Mutating a nanobody against SCO7215

The target was the UPF0157 protein SCO7215 from Streptomyces coelicolor: MTNSSGRRRPDVTTVEIIGGPEALEIGLSDYDARWAETYLRHRRRILDALGADVDVEHIGSTSVPGLAAKPIVDIVVAVADITSEEDYLDALLAAGYELRVREPGHRLVRTPGRDVHVHVYERGAAAVHEYLLFRDHLRADADDRALYENVKRALFEQPWNDMNDYSDAKSDVILAIKSRAGAARR

The starting nanobody, numbered sequentially like the target, was: QVQLVESGGALVQPGGSLRLSCAASGFPFYRVSARWYRQAPGKEREWVATIKHSKGKTAYEDSVKGRFTISRDDARNTVYLQMNSLKPEDTAVYYCAKAGEYDPWEIDPGSWGQGTQVTVSS

Predicted structure:
Amino acid sequence: MTNSSGRRRPDVTTVEIIGGPEALEIGLSDYDARWAETYLRHRRRILDALGADVDVEHIGSTSVPGLAAKPIVDIVVAVADITSEEDYLDALLAAGYELRVREPGHRLVRTPGRDVHVHVYERGAAAVHEYLLFRDHLRADADDRALYENVKRALFEQPWNDMNDYSDAKSDVILAIKSRAGAARR
Amino acid sequence: QVQLVESGGALVQPGGSLRLSCAASGFPFYRVSARWYRQAPGKEREWVATIKHSKGKTAYEDSVKGRFTISRDDARNTVYLQMNSLKPEDTAVYYCAKAGEYDPWEIDPGSWGQGTQVTVSS
């Protein structure tokens, strides 16, 4: 039974974090080729659940060979209409994911073990483009890949009692790399 | 409900100054980074400046360094962008944004304001 009308509706206006905030409990790991294998298993699971009319990509640090990362595989799923949760959410929950975040333009579902994060965005969202641009740059640019890794390792040598503080400390190097990625593509 | 409301955009001559404001509500403002973006006619939205949460460091896009200053007042839930030495190339709609939750690259502005128009014209 098709339940999507294709009709646009207002998106949510609040940020909902199911289960509340979490502390940073996971350390940095050297690159592990099994992250790509994990992505491929979850890509198949997602496509089986949602059908072929979605885009599924490996994103985040685990998508860059040779880059140390927290061992959390990040996946982006681009859907036709983020506000039509009936088109994707129950199917993802039935596939074994659980809802973690609901916010304007974005839903996050994840495995119960918290080792795979599935980010749902609308196809054409700027975030999807930016995630892929940054990934592709780090895949191709060994100097920026090494810079990003070195900054992350230095940050993990310090105590962090709030994930937001850690994320903020990373943002400087991310923005510098992103500026170079934009220039290189010209 | 999450709200970001920009104000202060105006028409100014080259070399002039403007101060933009962004009033935030509906979330714990002191715990999130705030950012300014801009979008010129016919162009994609581009990052301008970031201020990290509460007393955090600032970062700027190269073309505005030394001319623009981002600041925040957590008591008033407000972010500012002081723009000096304005050039015609700074003409754009300016948007205030907050970071999204669990953004693996810290590049997704989870929520946007409606924007305020800045026009620099002789």

Every structure and outcome here was predicted by computation, and none was measured.

The first variant carried R31D in the nanobody's CDR1, K52R in CDR2 and E106D in CDR3. The starting design had no reliable placement on the target, so the old residues had no contacts to assign. The score was just as poor afterwards, and the placement remained uncertain.

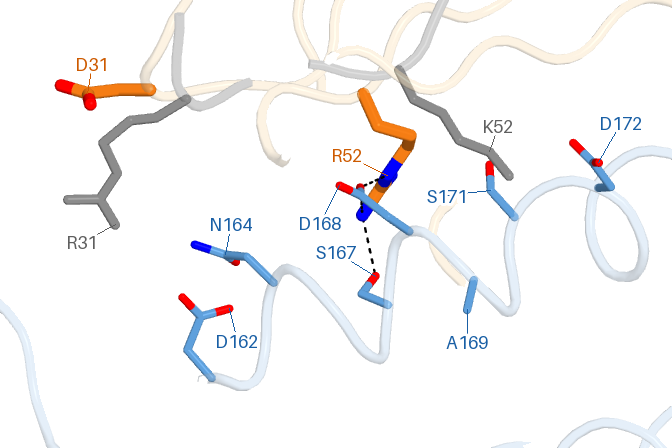
K52R and R31D are shown with target D162, D168 and D172, with old side chains in gray, new ones in orange and target residues in blue. Only one of the repeated predictions is pictured each time, with dashes for its possible hydrogen bonds; a bond that most other predictions lack is treated as absent in the text.

Y102V, W105D and E106Q changed CDR3 of the same unplaced starting design. The prediction was equally poor. Removing two aromatic rings and moving an acid along the loop produced no credible binding mode, and the start remained the running best.

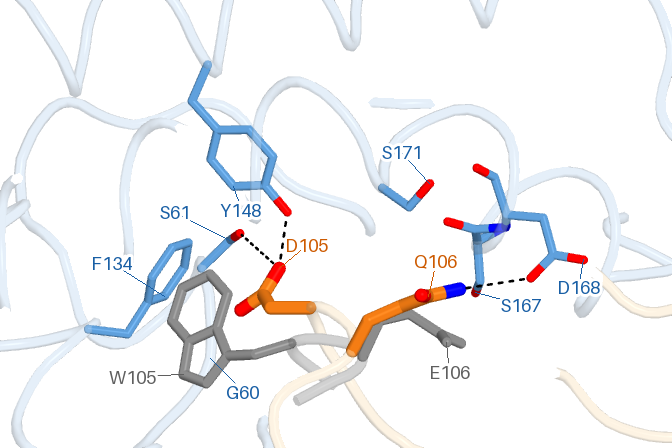
W105D and E106Q are shown with target G60, F134, Y148 and D168.

H53K in CDR2 was paired with D108V in CDR3, again at positions with no assignable contacts. Predicted affinity rose, and this became the running best. The nanobody now had a defined pose, with V108 against target A127 and Y131, while K53 only grazed target N164 and S167. Valine probably suited that nonpolar helical patch better than aspartate, especially with target E130 nearby, although neither mutation was tested alone.

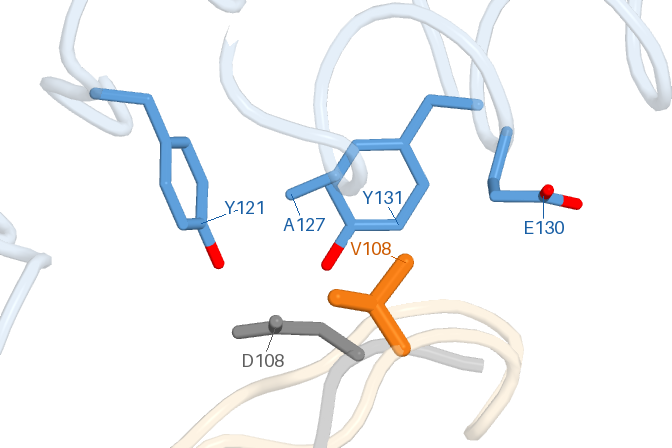
D108V is shown with target A127, E130 and Y131.

The next variant combined K52Y, K57H and W105K. K52 had rested on target D168 and hydrogen-bonded to its backbone, while K57 had no regular partner. W105 had nestled among target G60, S61, F134, R135, L138 and Y148, hydrogen-bonding to S61 and Y148. The variant was inferior by the score, and its pose could no longer be trusted. A charged lysine seemed a poor substitute for the enclosed indole, but the change at position 52 may also have contributed.

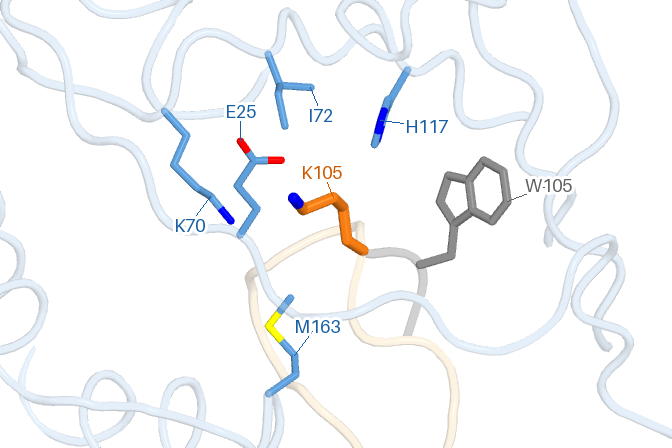
W105K is shown with target K70, I72 and H117, with the old binder laid onto the new pose.

K57H then accompanied the CDR3 mutations E101H and I107D. E101 had touched target V15, V101 and E103, and I107 had lain against target E130, F134 and K178. Predicted affinity held about level, and the variant was not kept. H101 retained a backbone hydrogen bond to target E103 and added one from its side chain. D107 formed a salt bridge with target K178 but sat near target E130, so attraction and repulsion may have offset each other.

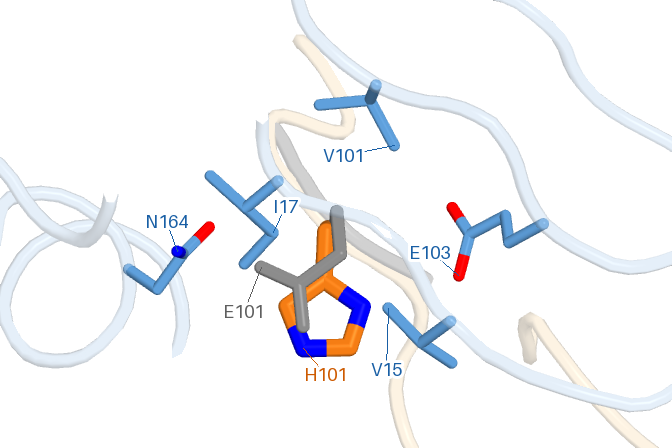
E101H is shown with target V15, I17, E103 and N164.

K52Y and K55G replaced two CDR2 lysines, the first bonded to the backbone of target D168 and the second without a lasting contact. The result was a predicted loss, with no dependable pose. Tyrosine may have fitted poorly where the flexible, positive K52 had met an acidic helix, though its effect could not be separated from the glycine's.

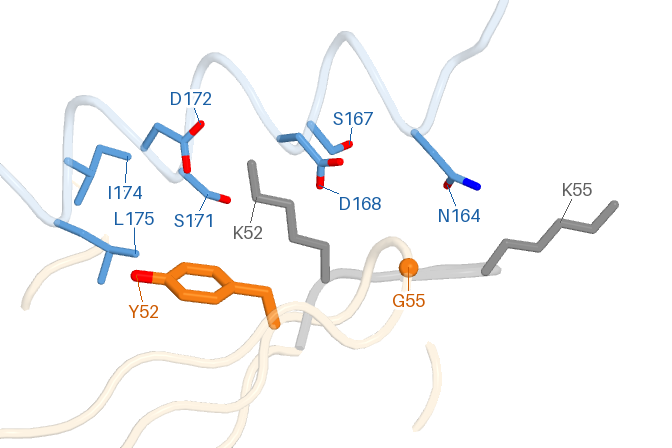
K52Y and K55G are shown with target D168, S171 and D172.

P104N and W105Q put amides in the middle of CDR3. P104 had leaned on target D74 and Y131, and W105 had occupied the site around target F134 and Y148. The score was essentially unchanged, and the running best stood. The nanobody shifted, with N104 hydrogen-bonding to target D74 and H119, and Q105 to target N164. Polar contacts in a different pose apparently compensated for the missing tryptophan.

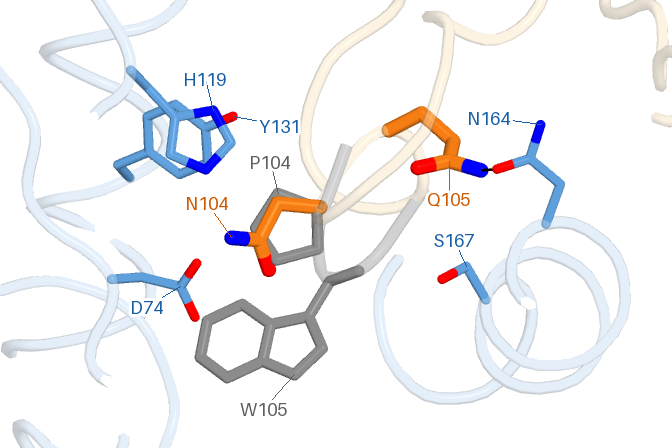
W105Q and P104N are shown with target D74, H119, Y131 and N164, with the old binder laid onto the new pose.

S54I came with Y102S. S54 had no persistent contact, whereas Y102 had hydrogen-bonded to target R100 and also lain against target V101, L108 and H117. Predicted affinity fell, and the placement became uncertain. Loss of the ring's broad packing was a plausible cause, although the isoleucine in CDR2 could have shared the blame.

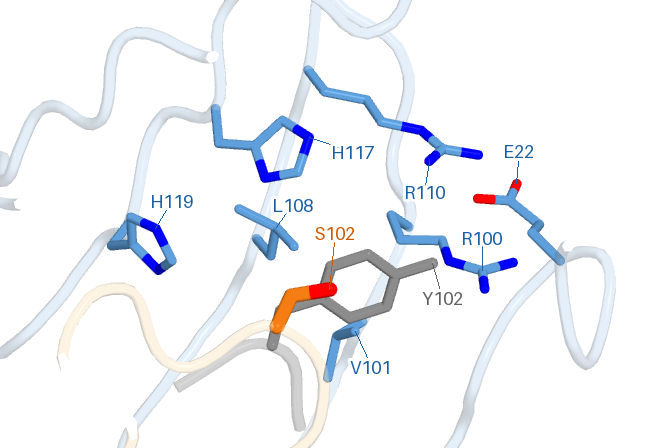
Y102S is shown with target R100, V101, L108 and H117.

A34M, K52R, V108E and G110D spanned all three loops. A34 had no regular partner, K52 had engaged target D168, V108 had covered target A127 and Y131, and G110 had skimmed target P104. The modelled interface deteriorated, leaving no reliable pose. Returning an acid to position 108, near target E130, was a reasonable suspect, but only one of four.

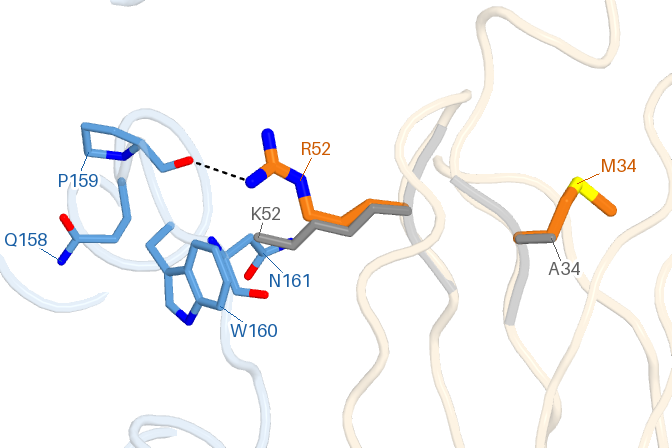
K52R and A34M are shown with target Q158, P159, W160 and N161, with the old binder laid onto the new pose.

G100S, I107L and G110S all lay in CDR3. The glycines had brushed target E103 and P104, respectively, and I107 had contacted target E130, F134 and K178. This variant was superior by the score and became the running best. L107 kept those partners and added target Y131, S100 hydrogen-bonded to target Y121, and S110 stayed peripheral. Elsewhere, nanobody R31 gained a salt bridge to target D162, and S33 a hydrogen bond to target D168. A better-fitting leucine or a less flexible loop could each have helped.

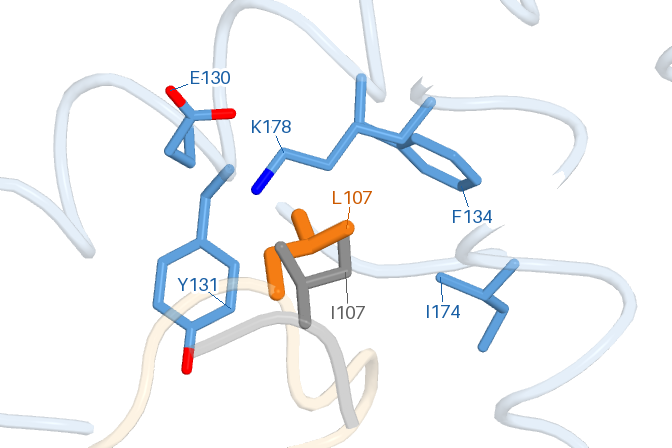
I107L is shown with target E130, Y131, F134 and K178.

S33R and A59K added positive charge where S33 had hydrogen-bonded to target D168 and A59 had just reached target D172. A predicted loss followed. K59 lay against target D172 and L175, but R33 made only glancing contacts, and both the serine's hydrogen bond and the bridge from nanobody R31 to target D162 disappeared. At position 33, a short hydrogen-bond donor may have mattered more than complementary charge.

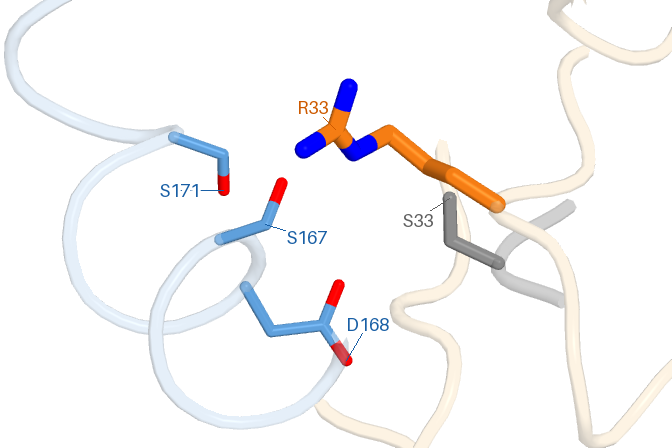
S33R is shown with target S167, D168 and S171.

K52R, S54N and K55G in CDR2 were joined by E106G. K52 had by now been touching target D168 and forming a salt bridge with D172, while S54 and K55 had no lasting partners. E106 had rested on target S167, near the like charge of D168. The modelled interface improved, and all four mutations entered the running best. R52 lay along target D168 and A169 and hydrogen-bonded to the A169 backbone, while the other new residues made little or no contact. Nanobody E46, in the framework, gained a salt bridge to target R186. Removing an acid beside the acidic helix probably relieved repulsion, though no single mutation could be credited.

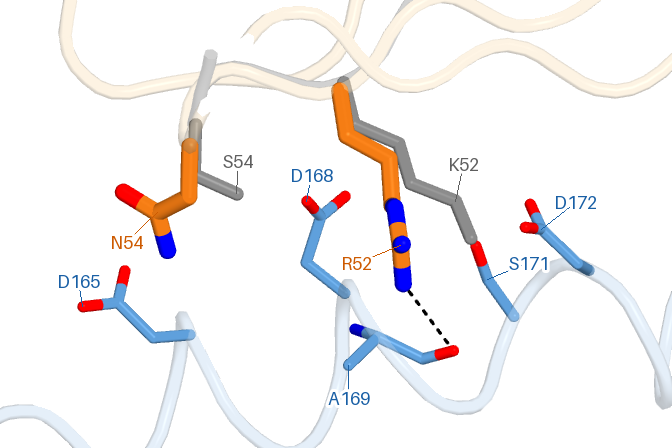
K52R and S54N are shown with target D165, D168, A169 and D172.

E101N and Y102M replaced a glutamate that had hydrogen-bonded to target N164 and a tyrosine that had touched target I17, V101 and N164. Predicted affinity scarcely moved, so the running best was retained. N101 hydrogen-bonded to target E103 and N164, and M102 contacted target V101, L108 and N164. Each replacement seemed able to do much the same job as its predecessor.

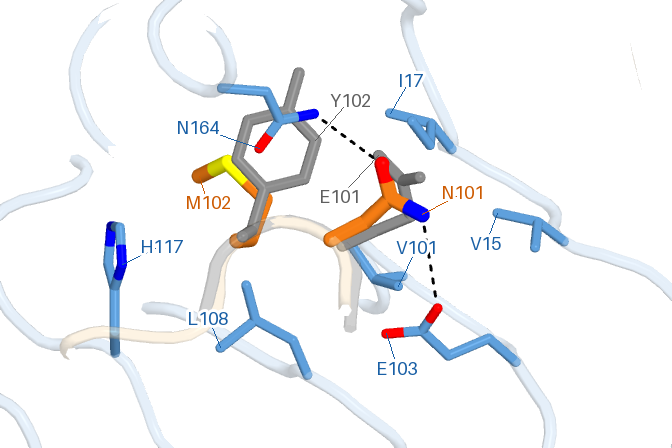
Y102M and E101N are shown with target V101, E103, L108 and N164.

S33H, R35W, E101Y and W105L altered four contacting residues. S33 and E101 had hydrogen-bonded to target D168 and N164, respectively, and R35 had touched target L175. W105 had sat among target G60, Y131, F134, R135, L138 and I174, bonded to Y148. Predicted affinity fell sharply, and no trustworthy pose remained. Leucine lacked the indole's breadth and hydrogen-bond donor, and the three new rings may also have crowded the interface.

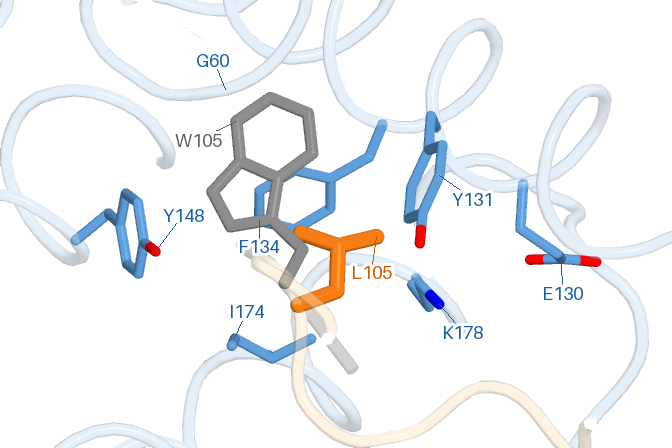
W105L is shown with target G60, Y131, F134, Y148 and I174.

P28T and Y30R in CDR1, with K57A in CDR2, changed residues that had no consistent contact with the target. The variant was about level by the score and was set aside. The new side chains found no partners either, which probably explained the indifference despite some exchange of contacts elsewhere.

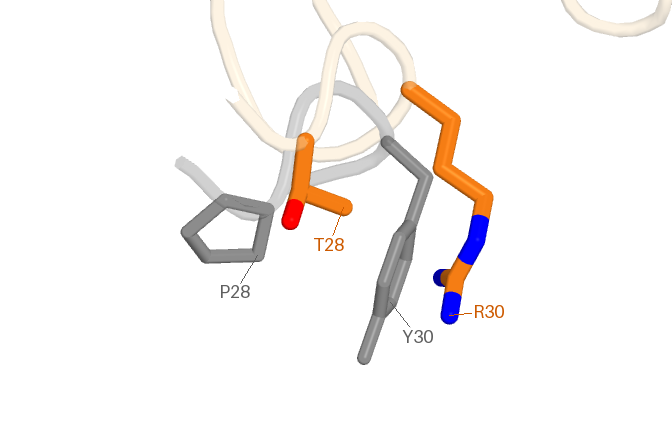
P28T and Y30R are shown, with no target residue close enough to be drawn.

V32A, K57F and E101P came next. Of the old residues, only E101 had engaged the target, through its hydrogen bond to N164. The modelled interface deteriorated. P101 touched target V15, I17 and V101 but could not supply that bond, and A32 and F57 stayed out of contact. Proline may also have constrained CDR3 unfavorably, although indirect effects of the other two mutations remained possible.

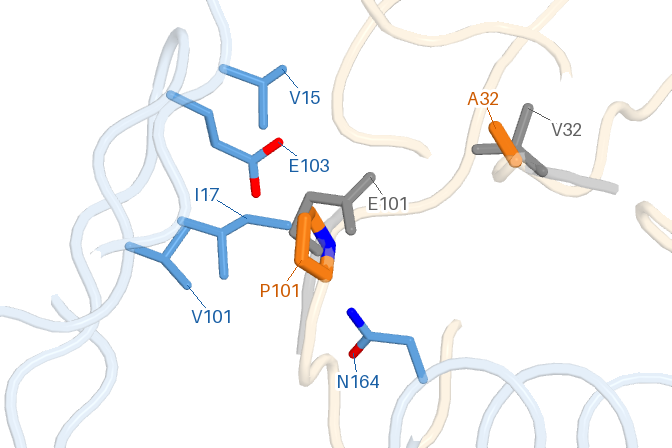
E101P and V32A are shown with target V15, I17, V101 and N164.

R52E, K53H, D103V and P104R were made together. R52 had lain along target D168 and A169, and K53 had formed salt bridges with target D162 and D165. D103 had hydrogen-bonded to target Y131, and P104 had fitted against target I59, D74 and H119. The predicted loss was large, and the pose became unreliable. Stripping positive charge from CDR2 opposite several aspartates was probably costly, and the CDR3 changes may have compounded it.

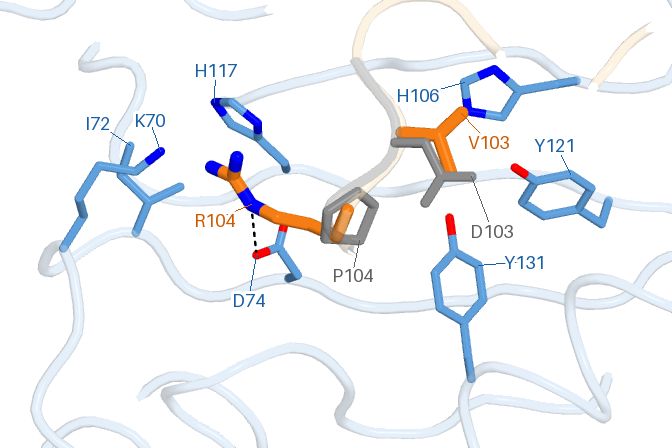
P104R and D103V are shown with target I72, D74, Y121 and Y131.

Another variant combined N54H, K98E, Y102Q and P104Q. N54 had grazed target D165, and K98 target V15 and E103. Y102 had covered target I17, V101 and N164, and P104 target I59, D74 and H119. This was far inferior by the score. The nanobody moved, with Q102 hydrogen-bonding to target N164 and Q104 to target Y121 and Y131, while its framework lost contacts with target T13 and R186. The new bonds apparently did not repay the disturbed packing.

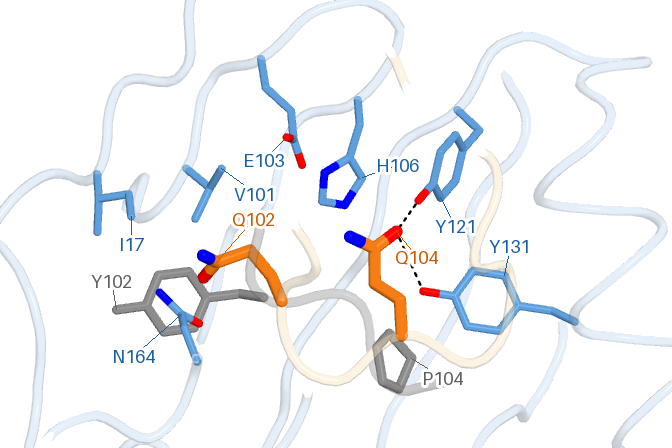
Y102Q and P104Q are shown with target V101, Y121, Y131 and N164.

R52Y was then combined with G106S, L107I and V108F. R52 had contacted target D168 and A169, and G106 had brushed target Y131 and L175. L107 had sat among target E130, Y131, F134, I174 and K178, with V108 against target A126, A127 and E130. Predicted affinity dropped steeply. Yet I107 and F108 kept the same partners, and Y52 even added a hydrogen bond to target D172. The bridge from nanobody E46 to target R186 went, but it had also gone in neutral variants, so the contacts did not explain this result.

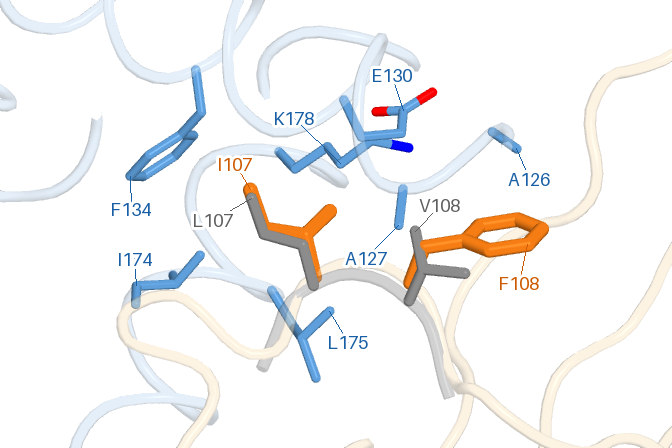
L107I and V108F are shown with target A127, E130, F134 and K178.

The overall best design carried K52R, H53K, S54N, K55G, G100S, E106G, I107L, D108V and G110S. It was far superior to the start by the score, although its interface was predicted with only moderate confidence.

Its sequence was: QVQLVESGGALVQPGGSLRLSCAASGFPFYRVSARWYRQAPGKEREWVATIRKNGGKTAYEDSVKGRFTISRDDARNTVYLQMNSLKPEDTAVYYCAKASEYDPWGLVPSSWGQGTQVTVSS

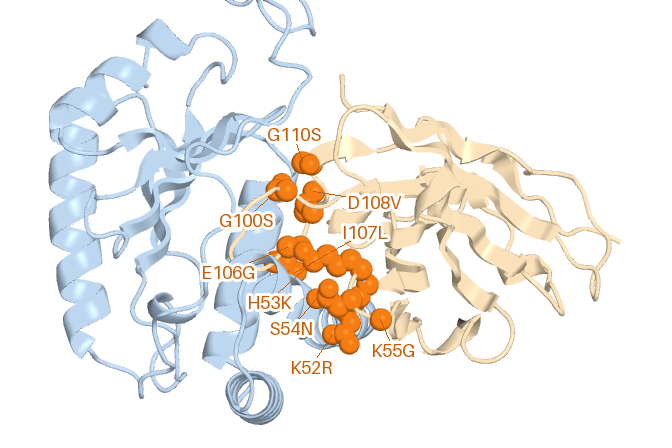
The whole final complex is shown with the target in pale blue, the binder in pale orange and the side chains that differ from the start as orange spheres.

Taken together, the predictions favored a CDR3 that laid nonpolar side chains against the target's helices: tryptophan at 105 among target Y131, F134 and L138, leucine at 107 beside target F134 and I174, and valine at 108 on target A127. Nanobody D103 and P104 supported these through contacts with target Y131, D74 and H119, though N104 with Q105 offered a comparable, shifted solution in an earlier design. Position 101 accommodated hydrogen-bonding glutamate, histidine or asparagine, and position 102 a sizeable packing residue such as tyrosine or methionine. Opposite the acidic target stretch from D162 to D172, the models favored positive residues at 52 and 53, a small hydrogen-bond donor at 33, and glycine in place of the acid at 106.

The predictions argued against tyrosine or glutamate at 52, bulky residues at 33, proline at 101, serine or glutamine at 102, lysine or leucine at 105, and an acid or phenylalanine at 108. Every variant carried several mutations, so each of these preferences remained an inference from combined changes.